# Mutational analysis of a nanobody designed against a cyanobacterial CBM2 protein

## The starting design

The starting design is a 123-residue nanobody modelled against the β-strands of a CBM2 domain-containing protein from Cyanophyceae. All structures and effects on binding described here are computational judgments, not measurements. Residues are numbered sequentially along each chain, not by an antibody scheme.

Target sequence: MQSDWQSGFCFDFQVINQGNTKVRDWQVKFQMNQAAINNSWNGNFRPQGSYYVVTPLDWGRVIEPRQSQYLGFCANKLGSDYQPRQISVTGS

Starting nanobody: EVQLVESGGGLVQPGGSLTLSCAASGFTFSNSYMAWYRQAPGKKRELVAYITPGGGTGYMDSVKGRFTISRDNAKNSVYLQMNSLRAEDTAVYYCAKLVLIITGTGGEAYYYWGQGTLVTVSS

Co-folded model of the target and the binder:
């Protein structure tokens, strides 16, 4: 019998501002080869080629110093290479 | 500031049971997906079980029906109840948390792992 996960998984991100000034319009980017998001929260998850780019909802656009935003998704597995990779974050 | 401390590992005979605990701090636990991973000697780390903030769970096929993940948000803890243990369950078990840290316009991703707790299933 082949080992198999349930059809999906979930993943979350804590985005924390450790600087001394506000962070505005942050963006999270990650690659996800063999999975498709079916539900997400606290961010706009948009595919761009082989990556997802996540931008904040209106209420979450600003992160004050030492504050955090929490966001995430659940996805269907499409193959064995389903986990997020090359996760990065930027702000302005 | 994020800390994850696993405990509850030990030596157990096949068919036995153990309960693992992961105590978490430095983040809002109730908003977080939590997961258990394991790594046997010479093998890649693999996802064993997960639990969402809302209590949804999932398991790798080889542990389904034997392992149960749970959480206690009041204690900032996630648990793995392991029953009917087999030799192939021998591994170091970890919990983990991904944090994305921004300073100014740039940032980095940090994957926080605990120190792990060793589970040995041997007769």
């Amino acid at each position: 019998m082949q080992s198999d996960w349930q059809s999906g998984f979930c993943f979350d991100f804590q985005v924390i501002n450790q600087g001394n000034t506000k962070v505005r319009d942050w963006q999270v980017k990650f690659q996800m080869n063999q999975a498709a998001i079916n539900n997400s929260w606290n961010g706009n998850f948009r595919p761009q080629g082989s990556y997802y780019v996540v931008t904040p909802l209106d209420w979450g656009r600003v992160i004050e110093p030492r504050q955090s935003q929490y966001l995430g998704f659940c996805a269907n597995k499409l193959g064995s290479d389903y986990q997020p990779r090359q996760i990065s974050v930027t702000g302005s | 500031e994020v800390q994850l401390v696993e405990s509850g590992g030990g030596l157990v005979q096949p068919g036995g049971s153990l309960t693992l605990s992961c105590a978490a701090s430095g983040f809002t636990f109730s908003n977080s997906y939590m997961a258990w991973y394991r790594q046997a000697p010479g093998k890649k780390r693999e996802l064993v079980a997960y639990i969402t903030p809302g209590g949804g769970t999932g398991y790798m096929d080889s542990v389904k029906g034997r392992f149960t993940i749970s959480r206690d948000n009041a204690k900032n803890s996630v648990y793995l109840q392991m029953n009917s243990l087999r030799a192939e369950d021998t591994a170091v078990y970890y919990c983990a948390k991904l944090v994305l840290i921004i300073t100014g316009t740039g940032g980095e991703a940090y994957y926080y792992w605990g120190q792990g707790t060793l589970v040995t299933v041997s007769s």

The binder's CDR3 runs alongside a target strand, with Leu100 and Ile102 pairing backbone to backbone with target Gln14, Ile16 and Gln18. Their side chains lie on a hydrophobic surface formed by target Phe13, Val15, Val23, Val28, Ile87 and Val89. In CDR1, Thr28 and Asn31 meet target Tyr70, while Tyr33 covers target Cys10, Phe11 and Asp12. In CDR2, Tyr50 and Thr52 rest against target Phe9 and Cys10, respectively.

Every mutation is made in the binder, and each mutant is built on and compared with the best design so far, called the template.

## Leu100→His

The complex bearing Leu100→His is predicted to be far looser than that of the template. Leu100 sits among target Phe13, Val15, Val28, Ile87 and Val89, whereas the mutant cannot be placed reliably on the target. A polar imidazole probably fares poorly among side chains that offer it no hydrogen bonds. Leucine is retained.

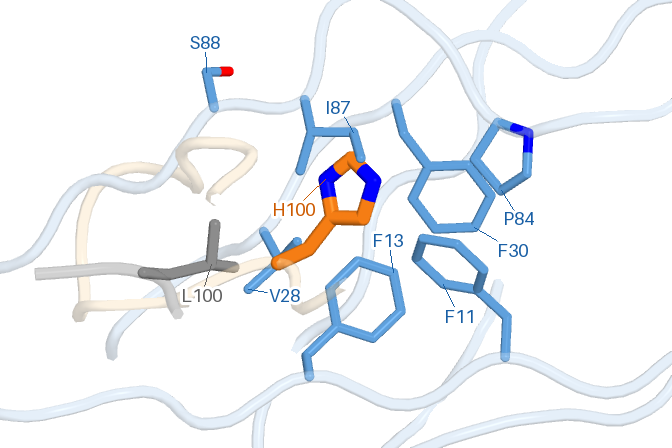
Leu100→His is overlaid on the template's pose near target Phe13, Val28 and Ile87, with the old side chain in gray, the new one in orange and target residues in blue. The close-ups each come from a single predicted structure, whose polar contacts are dashed; only those that persist from model to model count as bonds in the text.

## Gly58→Phe + Val99→His

The predicted affinity conferred by Gly58→Phe + Val99→His falls far below that of the template. Gly58 in CDR2 only grazes target Trp5, and Val99 in CDR3 lies against target Gln14. The mutant has no dependable pose, so the contacts cannot show which larger side chain is responsible. Neither is kept.

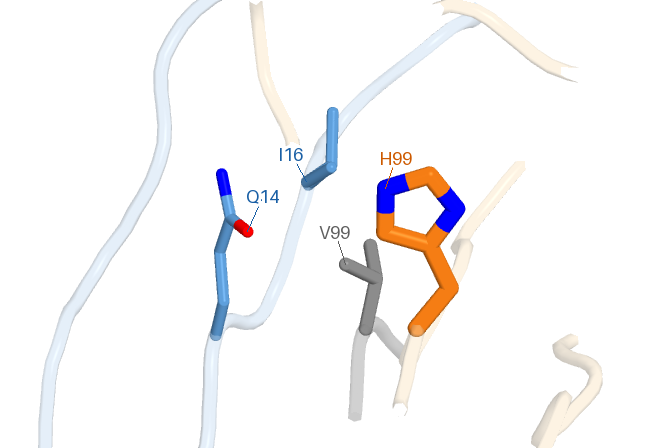
Val99→His is shown beside target Gln14 and Ile16.

## Asn31→Lys + Gly56→Phe

In the modelled complex, the Asn31→Lys + Gly56→Phe mutant binds more favorably than the template. Gly56 has no consistent partner, but Phe56 reaches target Cys10, Phe11, Asp12 and Trp41. Lys31 merely brushes target Gln14 and Tyr70, loosening the contact that asparagine makes with the latter. The pose shifts, bringing binder Tyr50 and Thr52 onto target Phe11 and giving Thr52 a hydrogen bond to target Asp12.

Surface buried by the new ring is a plausible source of the gain, although neither mutation is tested alone. Both enter the template.

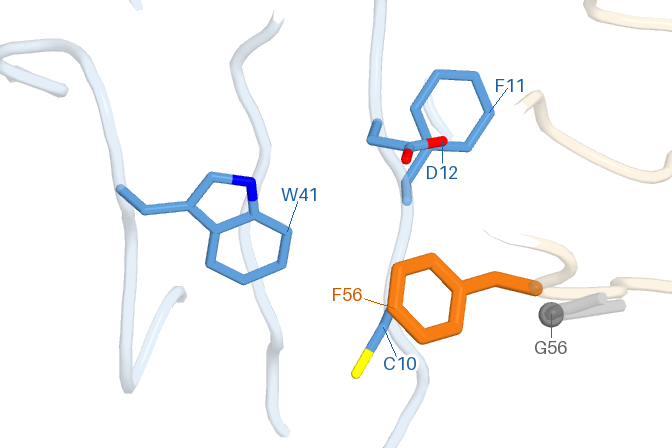
Gly56→Phe is shown with target Cys10, Phe11, Asp12 and Trp41, with the earlier binder overlaid on the new pose.

## Tyr59→Ser

With Tyr59→Ser included, the binder is expected to track the template closely. The backbone hydrogen bonds linking Tyr59 to target Tyr82 and Gln83 disappear, and serine only skims target Lys77. In the shifted pose, other contacts form, including binder Lys31 with target Tyr70, and these may offset the loss. The template keeps tyrosine.

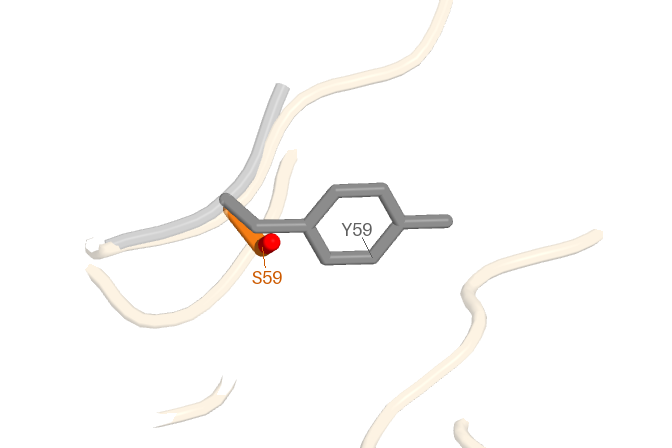
Tyr59→Ser is shown with the earlier binder overlaid on the new pose and no target residue near enough to draw.

## Ile102→Thr

Between the template and the Ile102→Thr mutant, the better predicted binder is the template, by a wide margin. Isoleucine contacts target Val15, Val23, Val89 and Gly91, of which threonine retains only Val23 as the pose shifts. Backbone pairing with target Ile16 and Gln18 survives, suggesting that it cannot make up for the hydrophobic packing lost with a smaller, more polar side chain. Isoleucine stays.

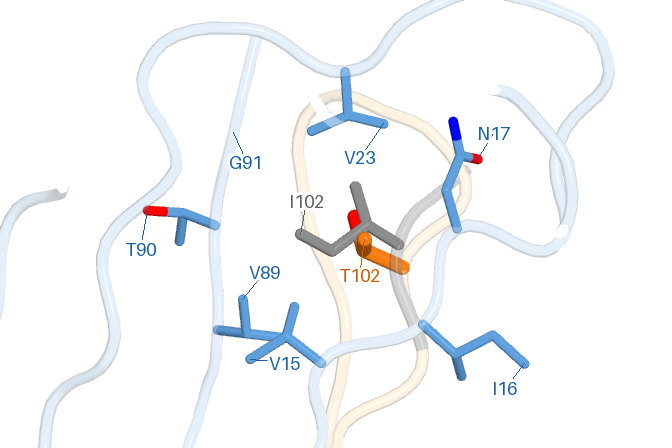
Ile102→Thr is shown among target Val15, Ile16, Val23, Val89 and Gly91.

## Tyr50→Phe + Thr105→Met

The complex carrying Tyr50→Phe + Thr105→Met is predicted to be looser than the template's. Binder residue 50 moves from target Phe11 and Gln83 to Phe9 and Cys10. Met105 preserves the backbone bond to target Gly91 but loses threonine's contact with target Ser92. As the pose shifts, binder Thr52 and Gly54 also lose hydrogen bonds to target Asp12. The cost cannot be assigned to either mutation, and both are dropped.

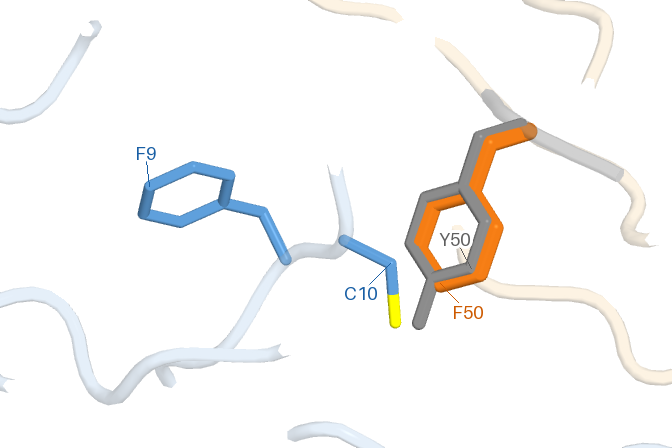
Tyr50→Phe is shown near target Phe9 and Cys10, with the earlier binder overlaid on the new pose.

## Tyr33→Trp

The computed affinity with Tyr33→Trp trails the template's by a large margin. Tyrosine here contacts target Phe11, while tryptophan spreads over Cys10, Phe11 and Asp12 and adds a backbone hydrogen bond to the last. However, the pose shifts, and binder Thr52, Gly54 and Phe56 lose contacts with that same strand. The bulky indole may gain its footing at the expense of CDR2. The template is unchanged.

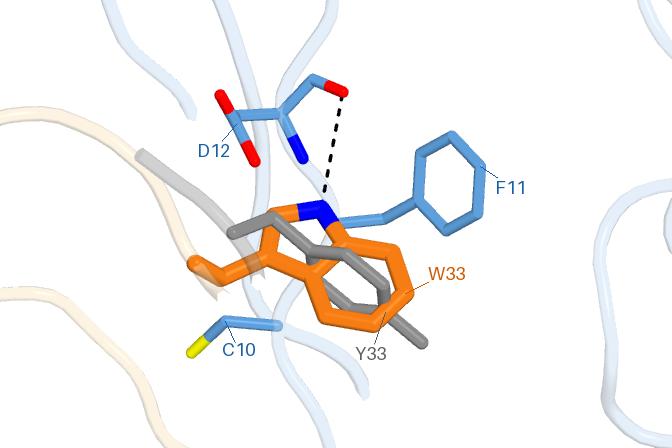
Tyr33→Trp is shown against target Cys10, Phe11 and Asp12, with the earlier binder overlaid on the new pose.

## Gly58→Leu

When modelled with the target, the Gly58→Leu mutant binds less favorably than the template. Glycine scarcely reaches target Gln83, whereas leucine lies against target Asp4 and Phe9. Meanwhile, binder Tyr33 and Thr52 lose contact with target Phe11. These losses, or the placement of a nonpolar group beside an aspartate, may outweigh the added packing. Leucine is not adopted.

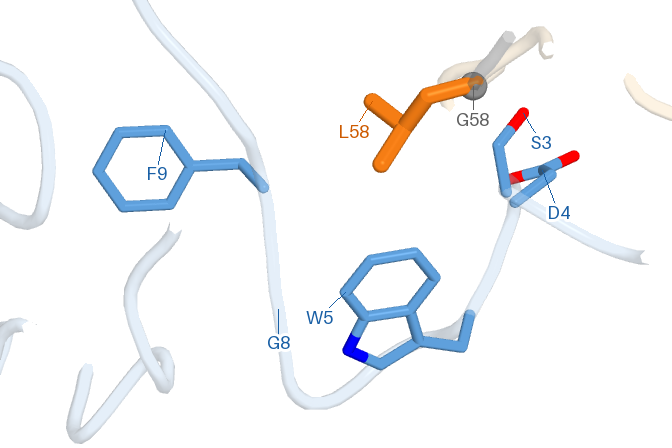
Gly58→Leu is shown near target Asp4, Trp5 and Phe9, with the earlier binder overlaid on the new pose.

## Tyr59→Ile + Ile102→Ser

A binder that includes Tyr59→Ile + Ile102→Ser is expected to underperform the template severely. In the template, Tyr59 bonds to target Tyr82 and Gln83, and Ile102 nestles among the target's valines; the mutant yields no trustworthy pose. Given the earlier single mutations at these positions, the small, polar Ser102 is the likelier cause, though it is not isolated here. Neither mutation is carried forward.

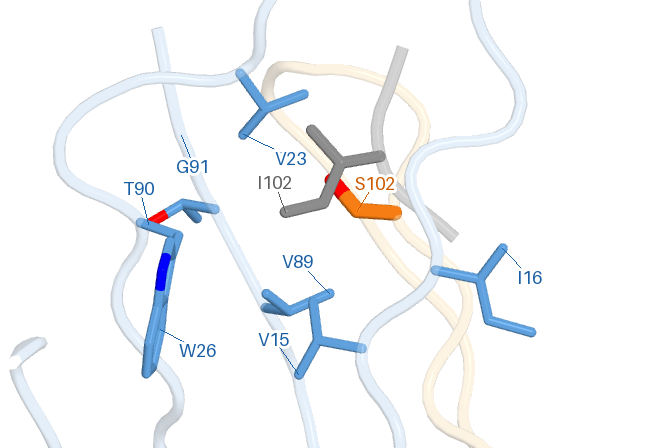
Ile102→Ser is shown with target Val15, Val23, Trp26 and Val89.

## Tyr33→Gln + Gly106→Lys

Of the template and the Tyr33→Gln + Gly106→Lys mutant, the mutant is predicted to bind better. Where Tyr33 leans on target Phe11, Gln33 lies against target Asp12 and hydrogen-bonds to its backbone. A slender, flexible amide seems well suited to reaching a strand's exposed peptide groups. Binder residue 106 has no persistent contact before or after.

Elsewhere, CDR2 gives up several contacts with target Asp12 and gains backbone bonds to target Ser3 and Asp4. The contacts point toward Gln33, but this pair alone cannot separate the effects. Both mutations join the template.

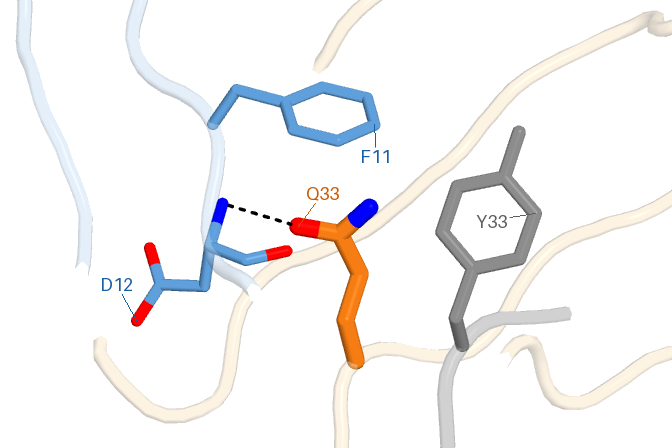
Tyr33→Gln is shown beside target Phe11 and Asp12.

## Gln33→His + Gly107→Ser

With Gln33→His + Gly107→Ser, the complex is computed to be much looser than with the template. Histidine replaces glutamine's interaction at target Asp12 with broader packing and hydrogen bonding from Cys10 to Asp12. Ser107 bonds to the backbone of target Val89, a residue that glycine hardly reaches. Yet binder Tyr50 loses its bond to target Cys10, and binder Thr52 and Pro53 leave target Asp12. A ring at position 33 may again disturb CDR2, although Ser107 could also contribute. Both are discarded.

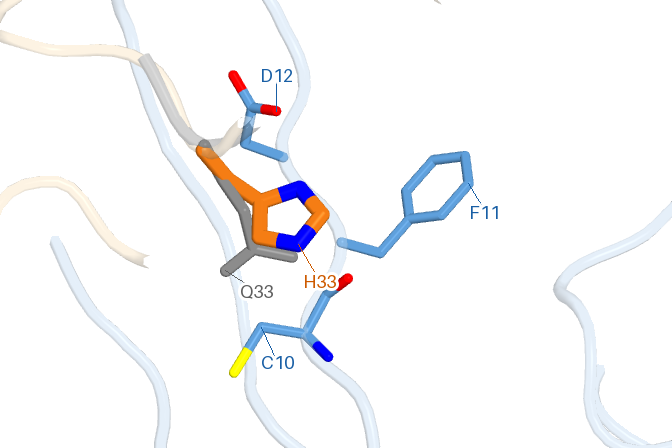
Gln33→His is shown with target Cys10, Phe11 and Asp12, with the earlier binder overlaid on the new pose.

## Leu100→Met + Tyr112→Leu

The affinity predicted for Leu100→Met + Tyr112→Leu is lower than the template's. Methionine meets the same hydrophobic target residues as leucine, but backbone pairing with target Gln14 is lost. Leu112 also gives up tyrosine's faint contact with target Gln18. The more flexible methionine may seat the strand less well, though either mutation could carry the cost. The template stands.

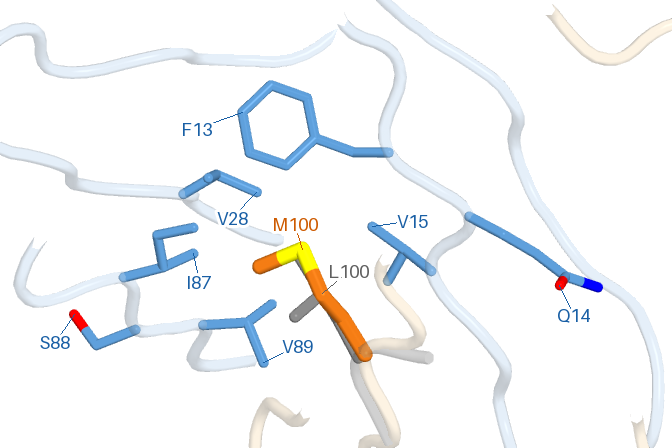
Leu100→Met is shown among target Phe13, Gln14, Val15, Val28, Ile87 and Val89.

## Gly58→Glu

In the computed complex, the Gly58→Glu mutant binds far more favorably than the template. Glycine makes only glancing contact with target Asp4. Glutamate lies against target Phe9 and Tyr82, forms a salt bridge with target Lys77 and hydrogen-bonds to Tyr82. Leucine also reaches Phe9 but fares worse than glycine on an earlier template, so the gain probably comes from the carboxylate finding charged and polar partners, more than from filling space. Glu58 enters the template.

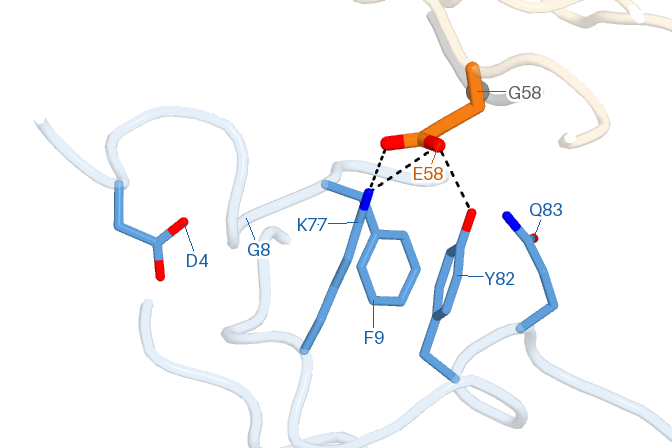
Gly58→Glu is shown with target Asp4, Phe9, Lys77 and Tyr82.

## Phe56→Tyr

Carrying Phe56→Tyr, the binder is expected to perform about as well as the template. Either ring rests on target Cys10, and the added hydroxyl finds no evident partner, which is consistent with a neutral exchange. Phenylalanine is kept.

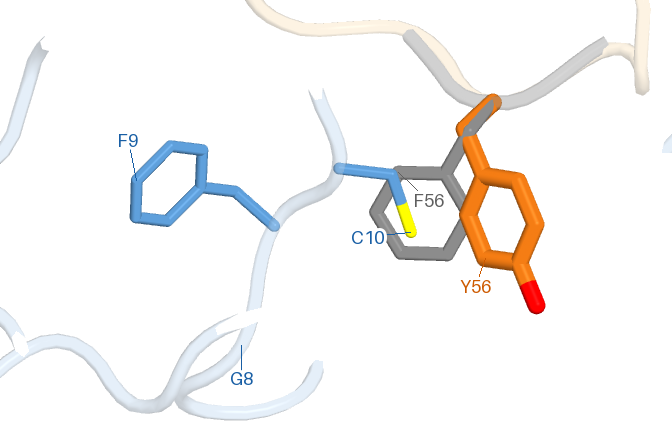
Phe56→Tyr is shown near target Gly8, Phe9 and Cys10.

## Gln33→Tyr

Comparing the template with the Gln33→Tyr mutant, the predictions strongly favor the template. Tyrosine preserves contact with target Phe11 but forfeits glutamine's hydrogen bond to the target Asp12 backbone. Binder Tyr50 and Thr52 also lose interactions with target Cys10, as does binder Pro53 with target Asp12. This reversion isolates the value of Gln33 in the present template, and suggests that it both engages the strand and leaves room for CDR2. Glutamine remains.

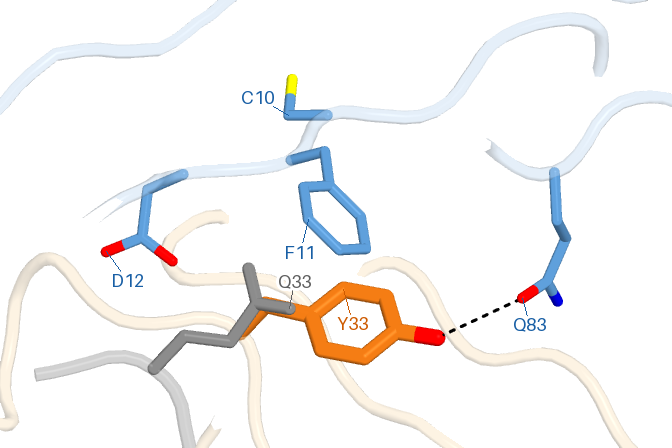
Gln33→Tyr is shown with target Cys10, Phe11, Asp12 and Gln83.

## Tyr50→Arg

The complex bearing Tyr50→Arg is predicted to be about as tight as the template's. Arginine keeps tyrosine's contact with target Phe11 and exchanges a hydrogen bond to the target Cys10 backbone for one to target Gln83. Its long stem and polar tip apparently do comparable work. The template retains tyrosine.

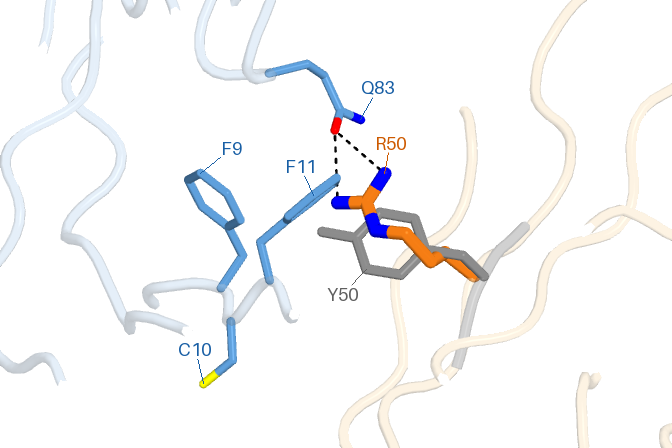
Tyr50→Arg is shown among target Phe9, Cys10, Phe11 and Gln83.

## The final design

The best design carries Asn31→Lys + Tyr33→Gln + Gly56→Phe + Gly58→Glu + Gly106→Lys. Its interface is modelled with confidence, and it is predicted to bind far better than the starting nanobody.

Final sequence: EVQLVESGGGLVQPGGSLTLSCAASGFTFSKSQMAWYRQAPGKKRELVAYITPGGFTEYMDSVKGRFTISRDNAKNSVYLQMNSLRAEDTAVYYCAKLVLIITGTKGEAYYYWGQGTLVTVSS

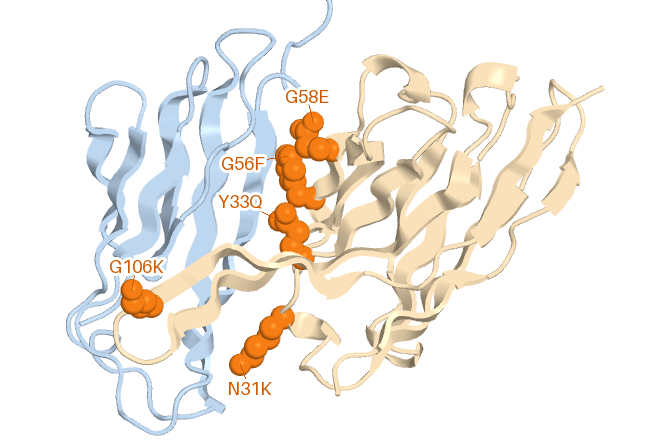
The final complex is shown with the target in pale blue, the binder in pale orange and side chains that differ from the start as orange spheres.

## What the target asks of a binder

The predictions favor a CDR3 that pairs with the target backbone from Gln14 to Gln18 while setting branched hydrophobic side chains, Leu100 and Ile102, into the neighboring nonpolar surface. Every mutant with a polar residue at either position fares far worse, even in the case where backbone pairing persists.

Outside CDR3, they favor well-matched polar groups: glutamine at binder position 33 to reach the backbone of target Asp12, and glutamate at position 58 to meet target Lys77 and Tyr82. Rings at 33 and hydrophobic bulk at 58 appear best avoided. There is more latitude at binder position 56, where phenylalanine or tyrosine can cover target Cys10, and at position 50, where tyrosine or arginine combines packing with a hydrogen bond. Extra contacts at one residue do not ensure better predicted binding, so each side chain should also be judged by how its neighbors then sit along target Cys10 to Asp12.